# Minibinder mutants against a Portibacter YdhG-like protein

The target was a YdhG-like domain-containing protein from Portibacter.

Target sequence: MAMKKYNSVEDYFADQTGIHLEILNKIKDLILEEAPRAKSAISYGMPSYTLGKVIAGMYSYKNHVSFYPFEGTLVEKYQDQLEGYKCLKGTIQLDIKKEFPEEIIRQIVKDKLKMINA

Starting binder sequence: SEELEEEIEELLRGIKDPEIMGEKIPEVFFMFDKSKLDEILKVIKKIVRKRFKNKKDIDFLIMFAEMIYDGLKADEEDQ

This is the structural model for those sequences.
């Protein structure tokens, strides 16, 4: 089944429903709280938020939403606090059946913004 | 397999724009049987390294292919 092509993050979100959409909105809200001037963009086919550079991308799969800060060292730094979530190659796989780890994702976003502003 | 590699090369034939390649990578993964995810990733990496010269583009496309692979692989392991 071919993936649908989206011209904007808003169109991508409009196609999402239920718990997948809830998780995507939580990621969006966290990013915009920490970086109110961040802009949404489709980068290489992936919905992302940027502030000059990519802060993080995200992608909805059948059983999880992947969160990708485009920096493997950030996932590694927090992986001990992400017990119960799969962390692979700088990706955090947010299982739709598990509670969203709001504080850890926020800390990752904050750290990423420090890297972008450094 | 040689058959799979040729099919993937045909699907990606002529793509020189890294943005377009990035958009095509998920389509390739969804085109074939999920039992072939490892081989698909290997072939995509081979094609990207051969076709592109800009190191940043190559590195991004490889990372993106790995990200799609990881996402699909996780769904497979749950079911």
């Amino acid at each position: 089944m071919a993936m649908k092509k989206y011209n904007s993050v808003e169109d991508y979100f409009a196609d999402q429903t239920g718990i997948h959409l809830e998780i995507l909105n939580k990621i969006k809200d966290l990013i915009l709280e920490e970086a109110p001037r961040a802009k949404s963009a489709i980068s290489y086919g992936m919905p992302s938020y940027t502030l000059g550079k990519v802060i993080a991308g995200m992608y909805s799969y059948k059983n999880h939403v992947s969160f990708y800060p485009f920096e493997g060292t950030l996932v590694e730094k927090y992986q001990d606090q992400l017990e119960g979530y799969k962390c692979l190659k700088g990706t955090i796989q947010l299982d739709i059946k598990k509670e969203f780890p709001e504080e850890i994702i926020r800390q990752i976003v904050k750290d990423k913004l420090k890297m972008i502003n450094a | 397999s040689e058959e799979l590699e040729e099919e993937i090369e045909e699907l990606l034939r002529g793509i020189k724009d890294p943005e377009i390649m990035g958009e095509k990578i998920p389509e390739v993964f969804f085109m074939f049987d999920k039992s072939k995810l490892d081989e698909i990733l290997k072939v995509i990496k081979k094609i990207v390294r051969k076709r592109f010269k800009n190191k940043k583009d190559i590195d991004f496309l490889i990372m993106f292919a790995e990200m799609i692979y990881d996402g699909l692989k996780a769904d497979e392991e749950d079911q």

All structures and binding outcomes described here were computed, and none was measured.

1. Leucine in place of Pro26, in binder helix 2, was predicted to be very helpful. Proline had touched only target Met3, whereas leucine also reached target Gly45 and Tyr59. Elsewhere, the backbone of binder Gly71 gained a hydrogen bond to target His64, and binder Met67 left target Met46. Leucine probably filled this nonpolar patch better and suited the helix better than proline. This mutant replaced the starting design as the reference, the best design so far.

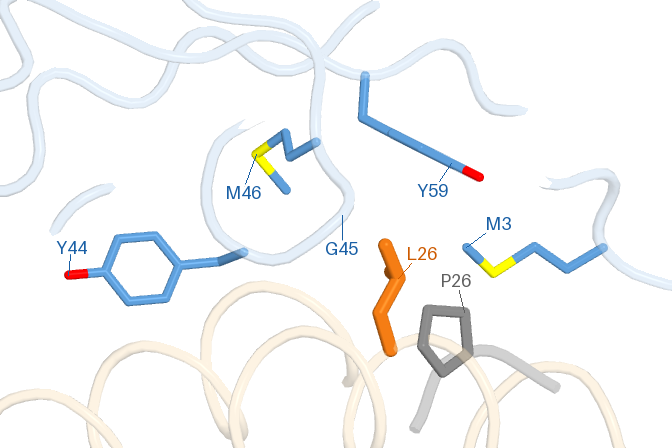
Leucine in place of Pro26 near target Met3, Gly45 and Tyr59, with the old side chain gray, the new one orange and target residues blue. The close-ups each come from a single predicted structure, whose polar contacts are dashed; the text counts only contacts that most of the models share.

2. Methionine in place of Gly22 (helix 2), with glutamine in place of Met67 (helix 4), was far inferior to the reference by the score. Gly22 had grazed target Tyr44, and Met67 had rested against target Tyr68 and Phe70. The mutant could not be placed reliably on the target. Crowding at position 22 or a polar amide against the aromatic rings could have been responsible.

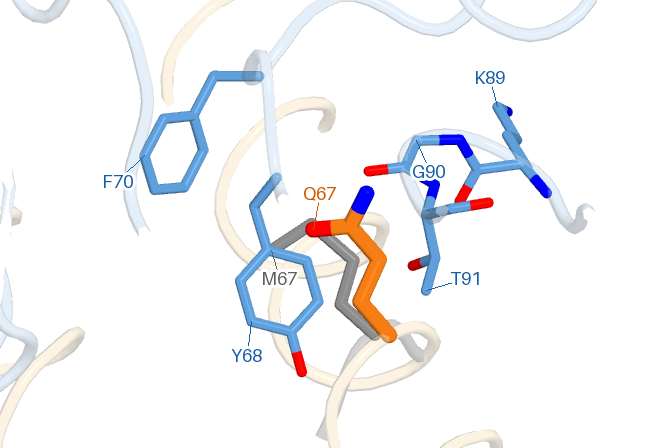
Glutamine in place of Met67, overlaid on the reference pose beside target Tyr68 and Phe70.

3. Aspartate in place of Gly71, in helix 4, was predicted to be harmless but brought no gain. Glycine had offered only its backbone bond to target His64. Aspartate hydrogen-bonded to target Tyr61, His64, Ser66, Tyr68 and Gln93 and lay against both tyrosines. The cost of stripping water from a carboxylate may have cancelled the new bonds. The reference kept glycine.

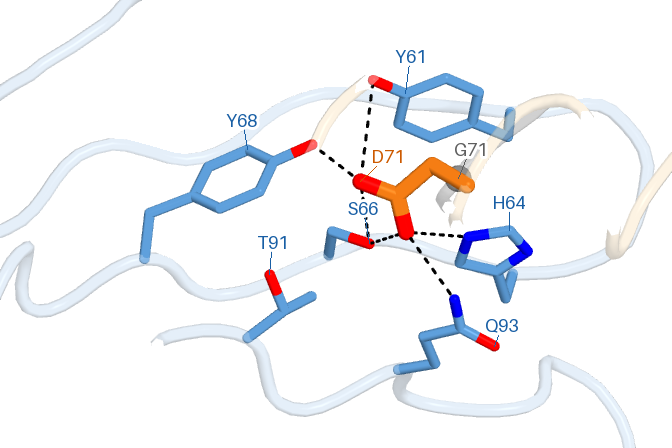
Aspartate in place of Gly71 among target Tyr61, His64, Ser66, Tyr68 and Gln93.

4. Glutamate in place of Pro18 (helix 2), with serine in place of Asp78 (the terminal loop), was superior by the score. Proline had hardly reached target Tyr44, but glutamate lay against it and formed a hydrogen bond. Asp78 had touched target Asn63 while sitting near the like charge of target Asp95. Serine removed that charge and hydrogen-bonded to Asn63. Either mutation could have supplied the gain, and both entered the reference.

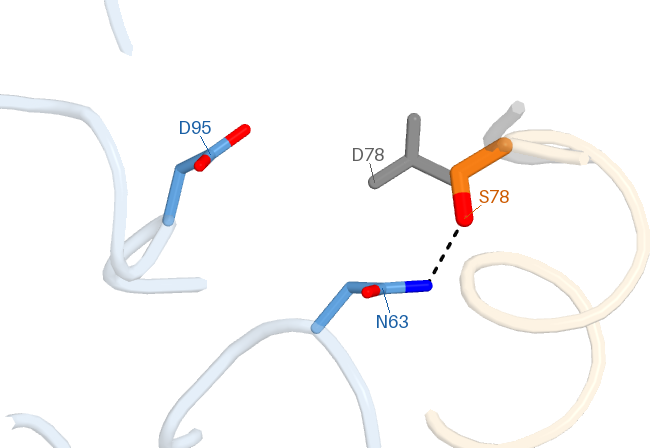
Serine in place of Asp78 beside target Asn63 and Asp95.

5. Valine in place of Glu19 (helix 2), with leucine in place of Gly71, was predicted to be very harmful. In the reference, Glu19 leaned on target Tyr44 and the Gly71 backbone bonded to target His64. The mutant gave no trustworthy complex. Leucine may have suited the polar surroundings of position 71 less well than aspartate had, but valine's share was unknown.

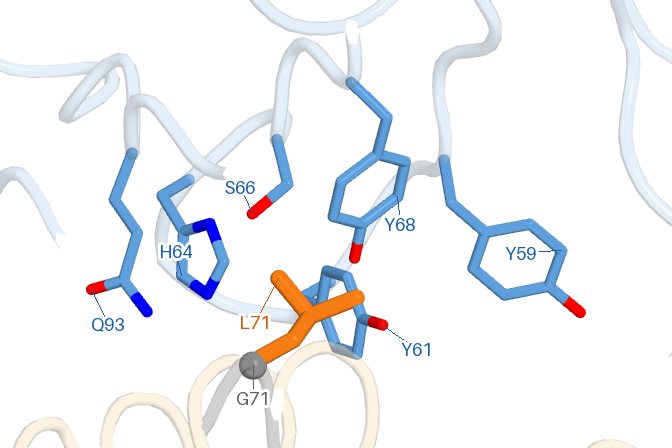
Leucine in place of Gly71, overlaid on the reference pose near target Tyr61, His64 and Tyr68.

6. Arginine in place of Glu23 (helix 2), with leucine in place of Met63 (helix 4), scored about level with the reference and was not kept. Arginine lay against target Tyr44 and Gly45 as glutamate had. Leucine retained methionine's contact with target Lys89 but not with target Phe70, and binder Glu27 drew away from target Lys5. Both positions appeared to allow some variation.

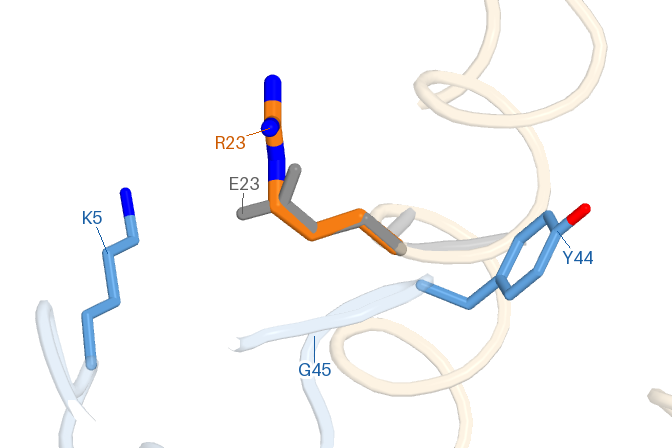
Arginine in place of Glu23 near target Lys5, Tyr44 and Gly45.

7. Proline in place of Glu23 was inferior by the score. It still touched target Tyr44 but no longer target Gly45, and binder Glu19 lost its own contact with Tyr44. Proline lacks the backbone hydrogen that helices use for bonding, so it may have distorted this stretch of helix 2.

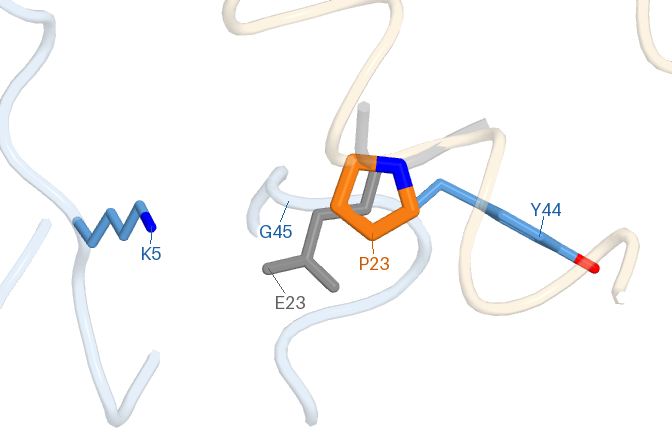
Proline in place of Glu23 near target Lys5, Tyr44 and Gly45.

8. Asparagine in place of Asp75, in helix 4, was predicted to be very harmful. Both side chains lay against target Tyr61 and Lys62, but only aspartate hydrogen-bonded to the target backbone at Lys62 and Asn63. Binder Gly71 also lost its bond to target His64, and binder Leu26 left target Tyr59. Since the two side chains are similar in size, this target loop probably needed a carboxylate, which accepts hydrogen bonds on both oxygens.

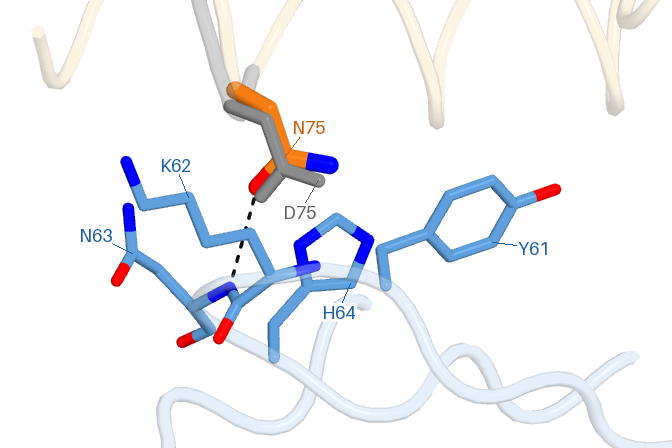
Asparagine in place of Asp75 beside target Tyr61, Lys62, Asn63 and His64.

9. Glutamate in place of both Phe30 (helix 2) and Asp75 gave a mutant inferior by the score. Glu30 kept phenylalanine's contacts with target Met3 and Tyr59 and added a hydrogen bond to the tyrosine. Glu75 held the target backbone at Lys62 but not at Asn63. Binder Leu26 lost target Met3, and binder Gly71 lost target His64. The longer acid at position 75 may have fitted poorly, though a charge at position 30 could also have contributed.

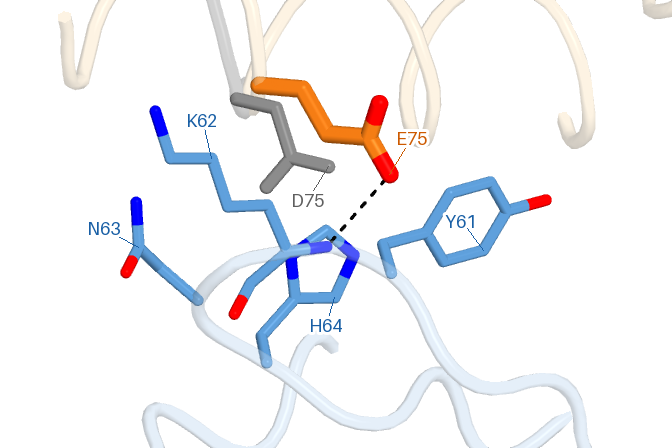
Glutamate in place of Asp75 beside target Tyr61, Lys62, Asn63 and His64.

10. Phenylalanine in place of Ser78 was predicted to be harmful. The serine's hydrogen bond to target Asn63 gave way to a ring lying against target Asn63 and His64. A bulky nonpolar group was probably a poor match for this polar edge of the site.

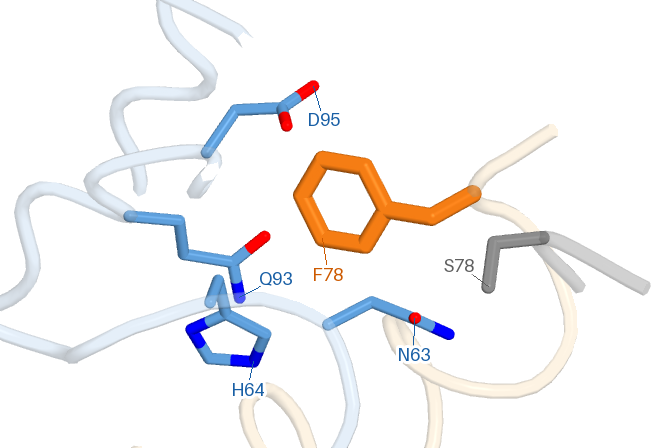
Phenylalanine in place of Ser78 near target Asn63, His64 and Asp95.

11. Leucine in place of Glu18, with methionine in place of Phe30, was predicted to be harmless, and the reference stood. Leucine lost the hydrogen bond and most of the contact with target Tyr44, while binder Glu19 gained a bond to that residue's backbone, perhaps in compensation. Methionine covered target Met3 and Tyr59 as phenylalanine had, suggesting that position 30 did not require a ring.

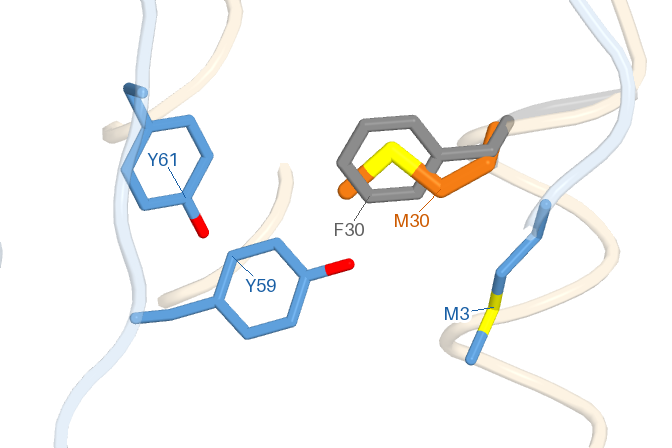
Methionine in place of Phe30 near target Met3, Tyr59 and Tyr61.

12. Threonine in place of Phe60 (helix 4), with serine in place of Asp75, was far inferior by the score. Threonine kept target Tyr44, but both it and binder Phe64 lost target Phe70. Serine bonded to the target backbone only at Lys62 and no longer lay against target Tyr61 or Lys62. Binder Gly71 lost its bond to target His64, and binder Glu77 its salt bridge to target Lys86. Either shortened side chain could have loosened helix 4.

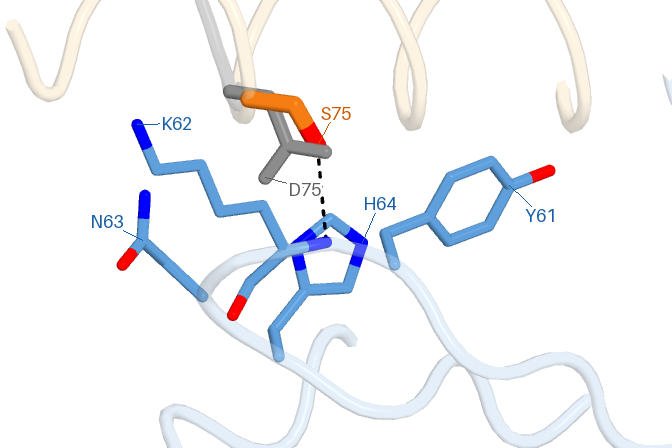
Serine in place of Asp75 beside target Tyr61, Lys62, Asn63 and His64.

13. Threonine in place of Phe64, with glutamate in place of Leu72, both in helix 4, was predicted to be very harmful. Phe64 had sat among target Tyr44, Met46 and Phe70, and Leu72 against target Tyr61. No dependable binding arrangement emerged for the mutant. Loss of hydrophobic contact was a likely cause, though it could not be assigned to either position.

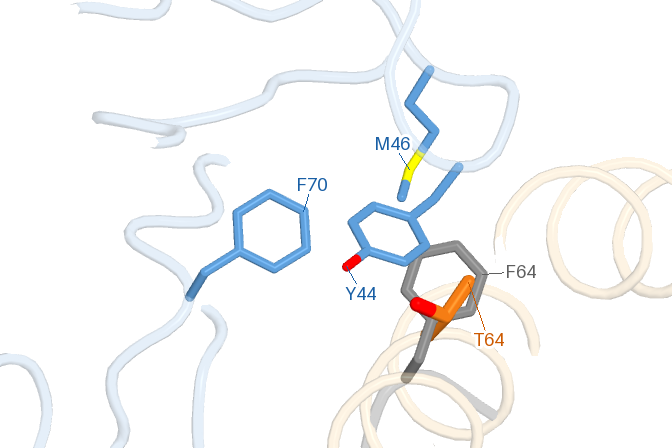
Threonine in place of Phe64 near target Tyr44, Met46 and Phe70.

14. Leucine in place of Phe60 left the score about the same and was not adopted. Phenylalanine had spanned target Tyr44 and Phe70, while leucine only brushed Tyr44. Binder Leu61 and Met67 picked up target Tyr44 and Met46, respectively, as binder Glu23 and Glu27 let go of target Gly45 and Lys5. Neighboring nonpolar residues seemed able to make up for the missing ring.

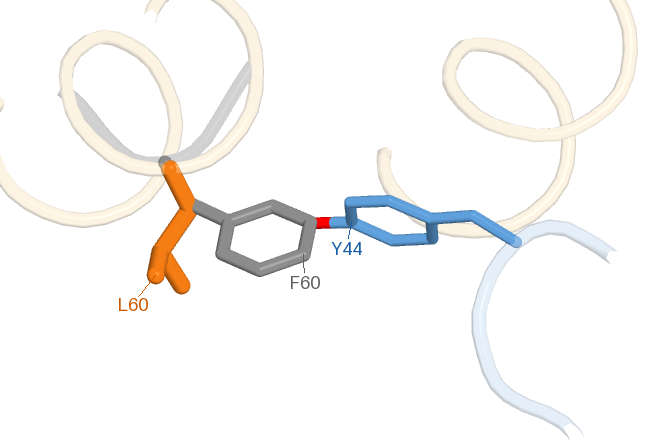
Leucine in place of Phe60 beside target Tyr44, with the earlier binder overlaid on the new pose.

15. Aspartate in place of Lys24 (helix 2), with isoleucine in place of Met63, was far inferior by the score. Aspartate removed a positive charge near target Lys5 but scarcely reached that residue, and binder Glu27 lost contact with it. Methionine had lain against target Phe70 and Lys89, whereas isoleucine only skimmed Lys89. The Leu63 mutant had lost Phe70 without penalty, so the weaker Lys89 contact, isoleucine's branching near the backbone or Asp24 may have mattered more.

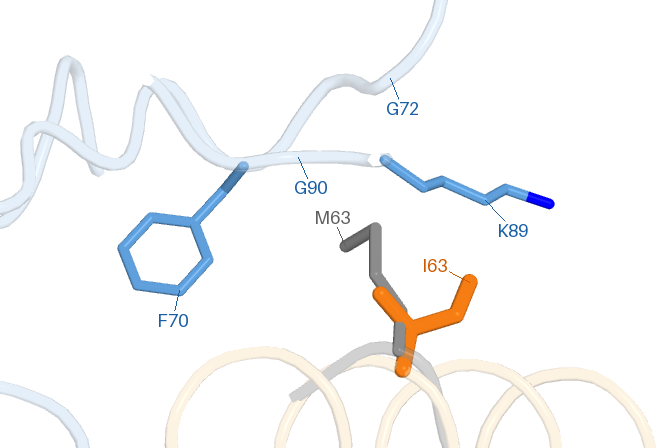
Isoleucine in place of Met63 near target Phe70 and Lys89.

16. Glutamate in place of both Asp70 and Asp75, in helix 4, was predicted to be harmful. Glu70 kept the contact with target Leu88 and the backbone bond to target Gln93, and added a salt bridge to target Lys86. Glu75 again missed the backbone of target Asn63, and binder Gly71 again lost target His64. The resemblance to mutant 9 pointed to position 75, although Glu75 was never tested alone.

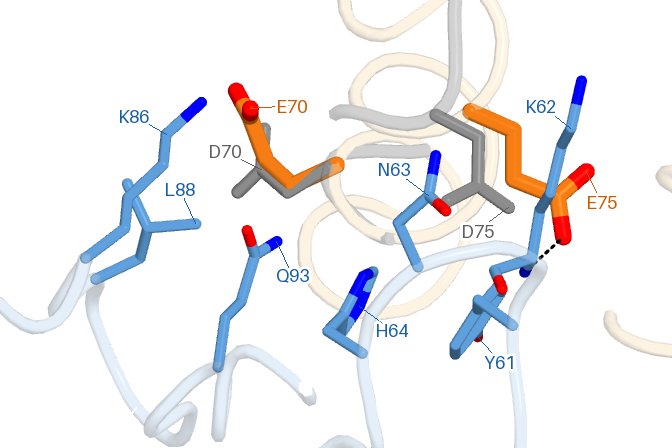
Glutamate in place of Asp70 and Asp75, with target Lys62, Asn63, Lys86, Leu88 and Gln93.

17. Isoleucine in place of Leu72 was predicted to be harmless. It rested on target Tyr61 just as leucine had, suggesting that either aliphatic shape could cover the ring. The reference retained leucine.

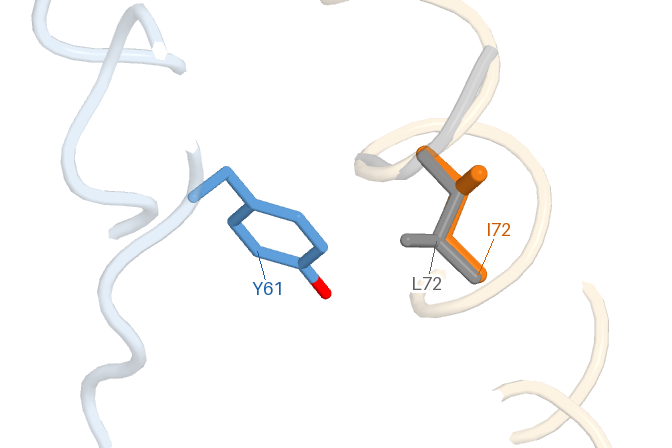
Isoleucine in place of Leu72 beside target Tyr61.

18. Asparagine in place of Asp70, with serine in place of Ala74 (helix 4), was superior by the score. Asparagine preserved the contact with target Leu88 and the backbone bond to target Gln93. Alanine had only grazed target His64 and Gln93, whereas serine hydrogen-bonded to target Lys86 and Gln93. Binder Met63 also reached target Glu71. The new hydroxyl was a plausible contributor, but neither mutation was isolated. This mutant became the reference.

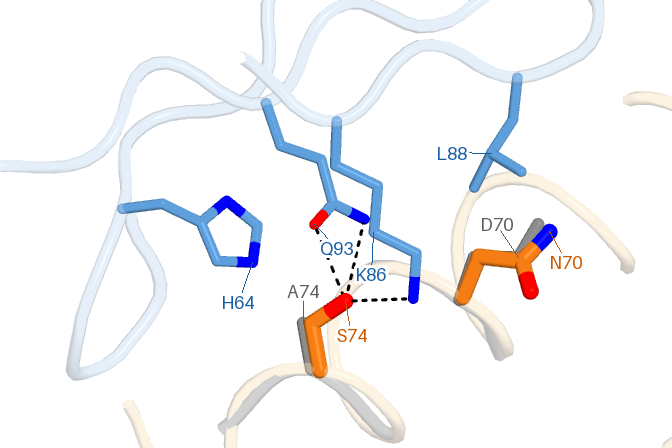
Asparagine in place of Asp70 and serine in place of Ala74, with target His64, Lys86, Leu88 and Gln93.

19. Lysine in place of Glu23 made no appreciable difference to the score and was not kept. It gave up the salt bridge that glutamate made to target Lys5 in this reference, but still lay along target Tyr44 and Gly45. As with arginine, a long side chain compatible with a helix seemed to count for more than charge.

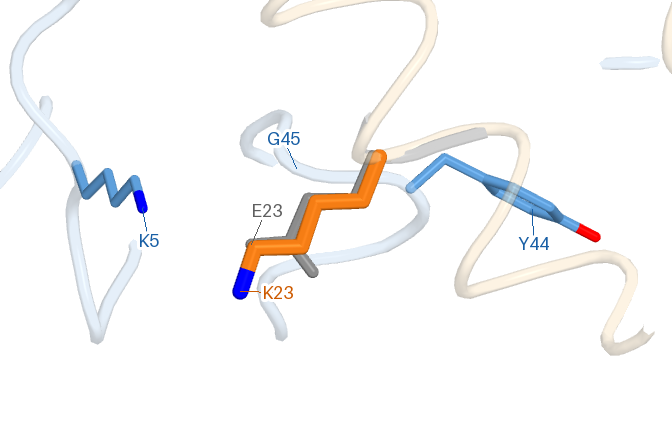
Lysine in place of Glu23 near target Lys5, Tyr44 and Gly45.

The best design was mutant 18, which carried Glu18, Leu26, Asn70, Ser74 and Ser78. It was far superior to the starting design by the score, and its interface was predicted with confidence.

Final binder sequence: SEELEEEIEELLRGIKDEEIMGEKILEVFFMFDKSKLDEILKVIKKIVRKRFKNKKDIDFLIMFAEMIYNGLKSDEESQ

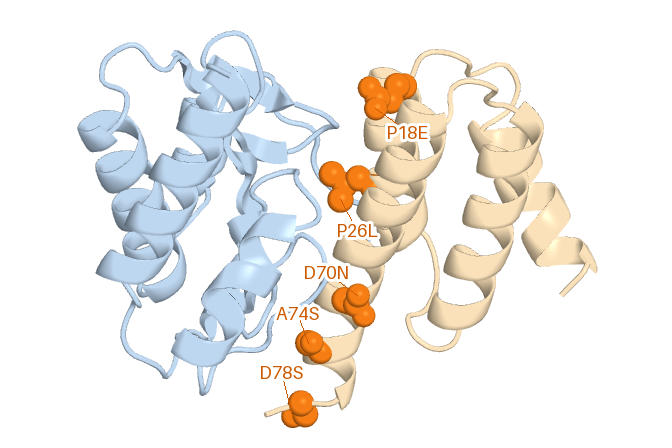
The final complex, with the target pale blue, the binder pale orange and side chains that differ from the start as orange spheres.

Overall, the predictions favored nonpolar side chains from binder helices 2 and 4 over the target's aromatic and methionine residues. Leu26, against target Met3, Gly45 and Tyr59, gave the only gain traced to a single mutation. Binder Phe64, Met67 and Leu72 covered target Tyr44, Met46, Tyr61, Tyr68 and Phe70, and paired mutations that made any of the three polar fared very poorly. Methionine at binder position 30, leucine at 60 or 63 and isoleucine at 72 were tolerated.

Among polar binder residues, the clearest predicted preference was for Asp75, bonded to the target backbone at Lys62 and Asn63. Every mutant that replaced it was inferior. Glu18 with Ser78, and Asn70 with Ser74, were favored as pairs, with Glu18 bonding to target Tyr44 and Ser74 to target Lys86 and Gln93. Binder position 23 accepted long side chains of either charge. The predictions argued against proline at 23 and phenylalanine at 78 and, less certainly because they came with other mutations, against leucine at 71 and isoleucine at 63. Extra hydrogen bonds alone, as with Asp71, did not ensure better predicted binding.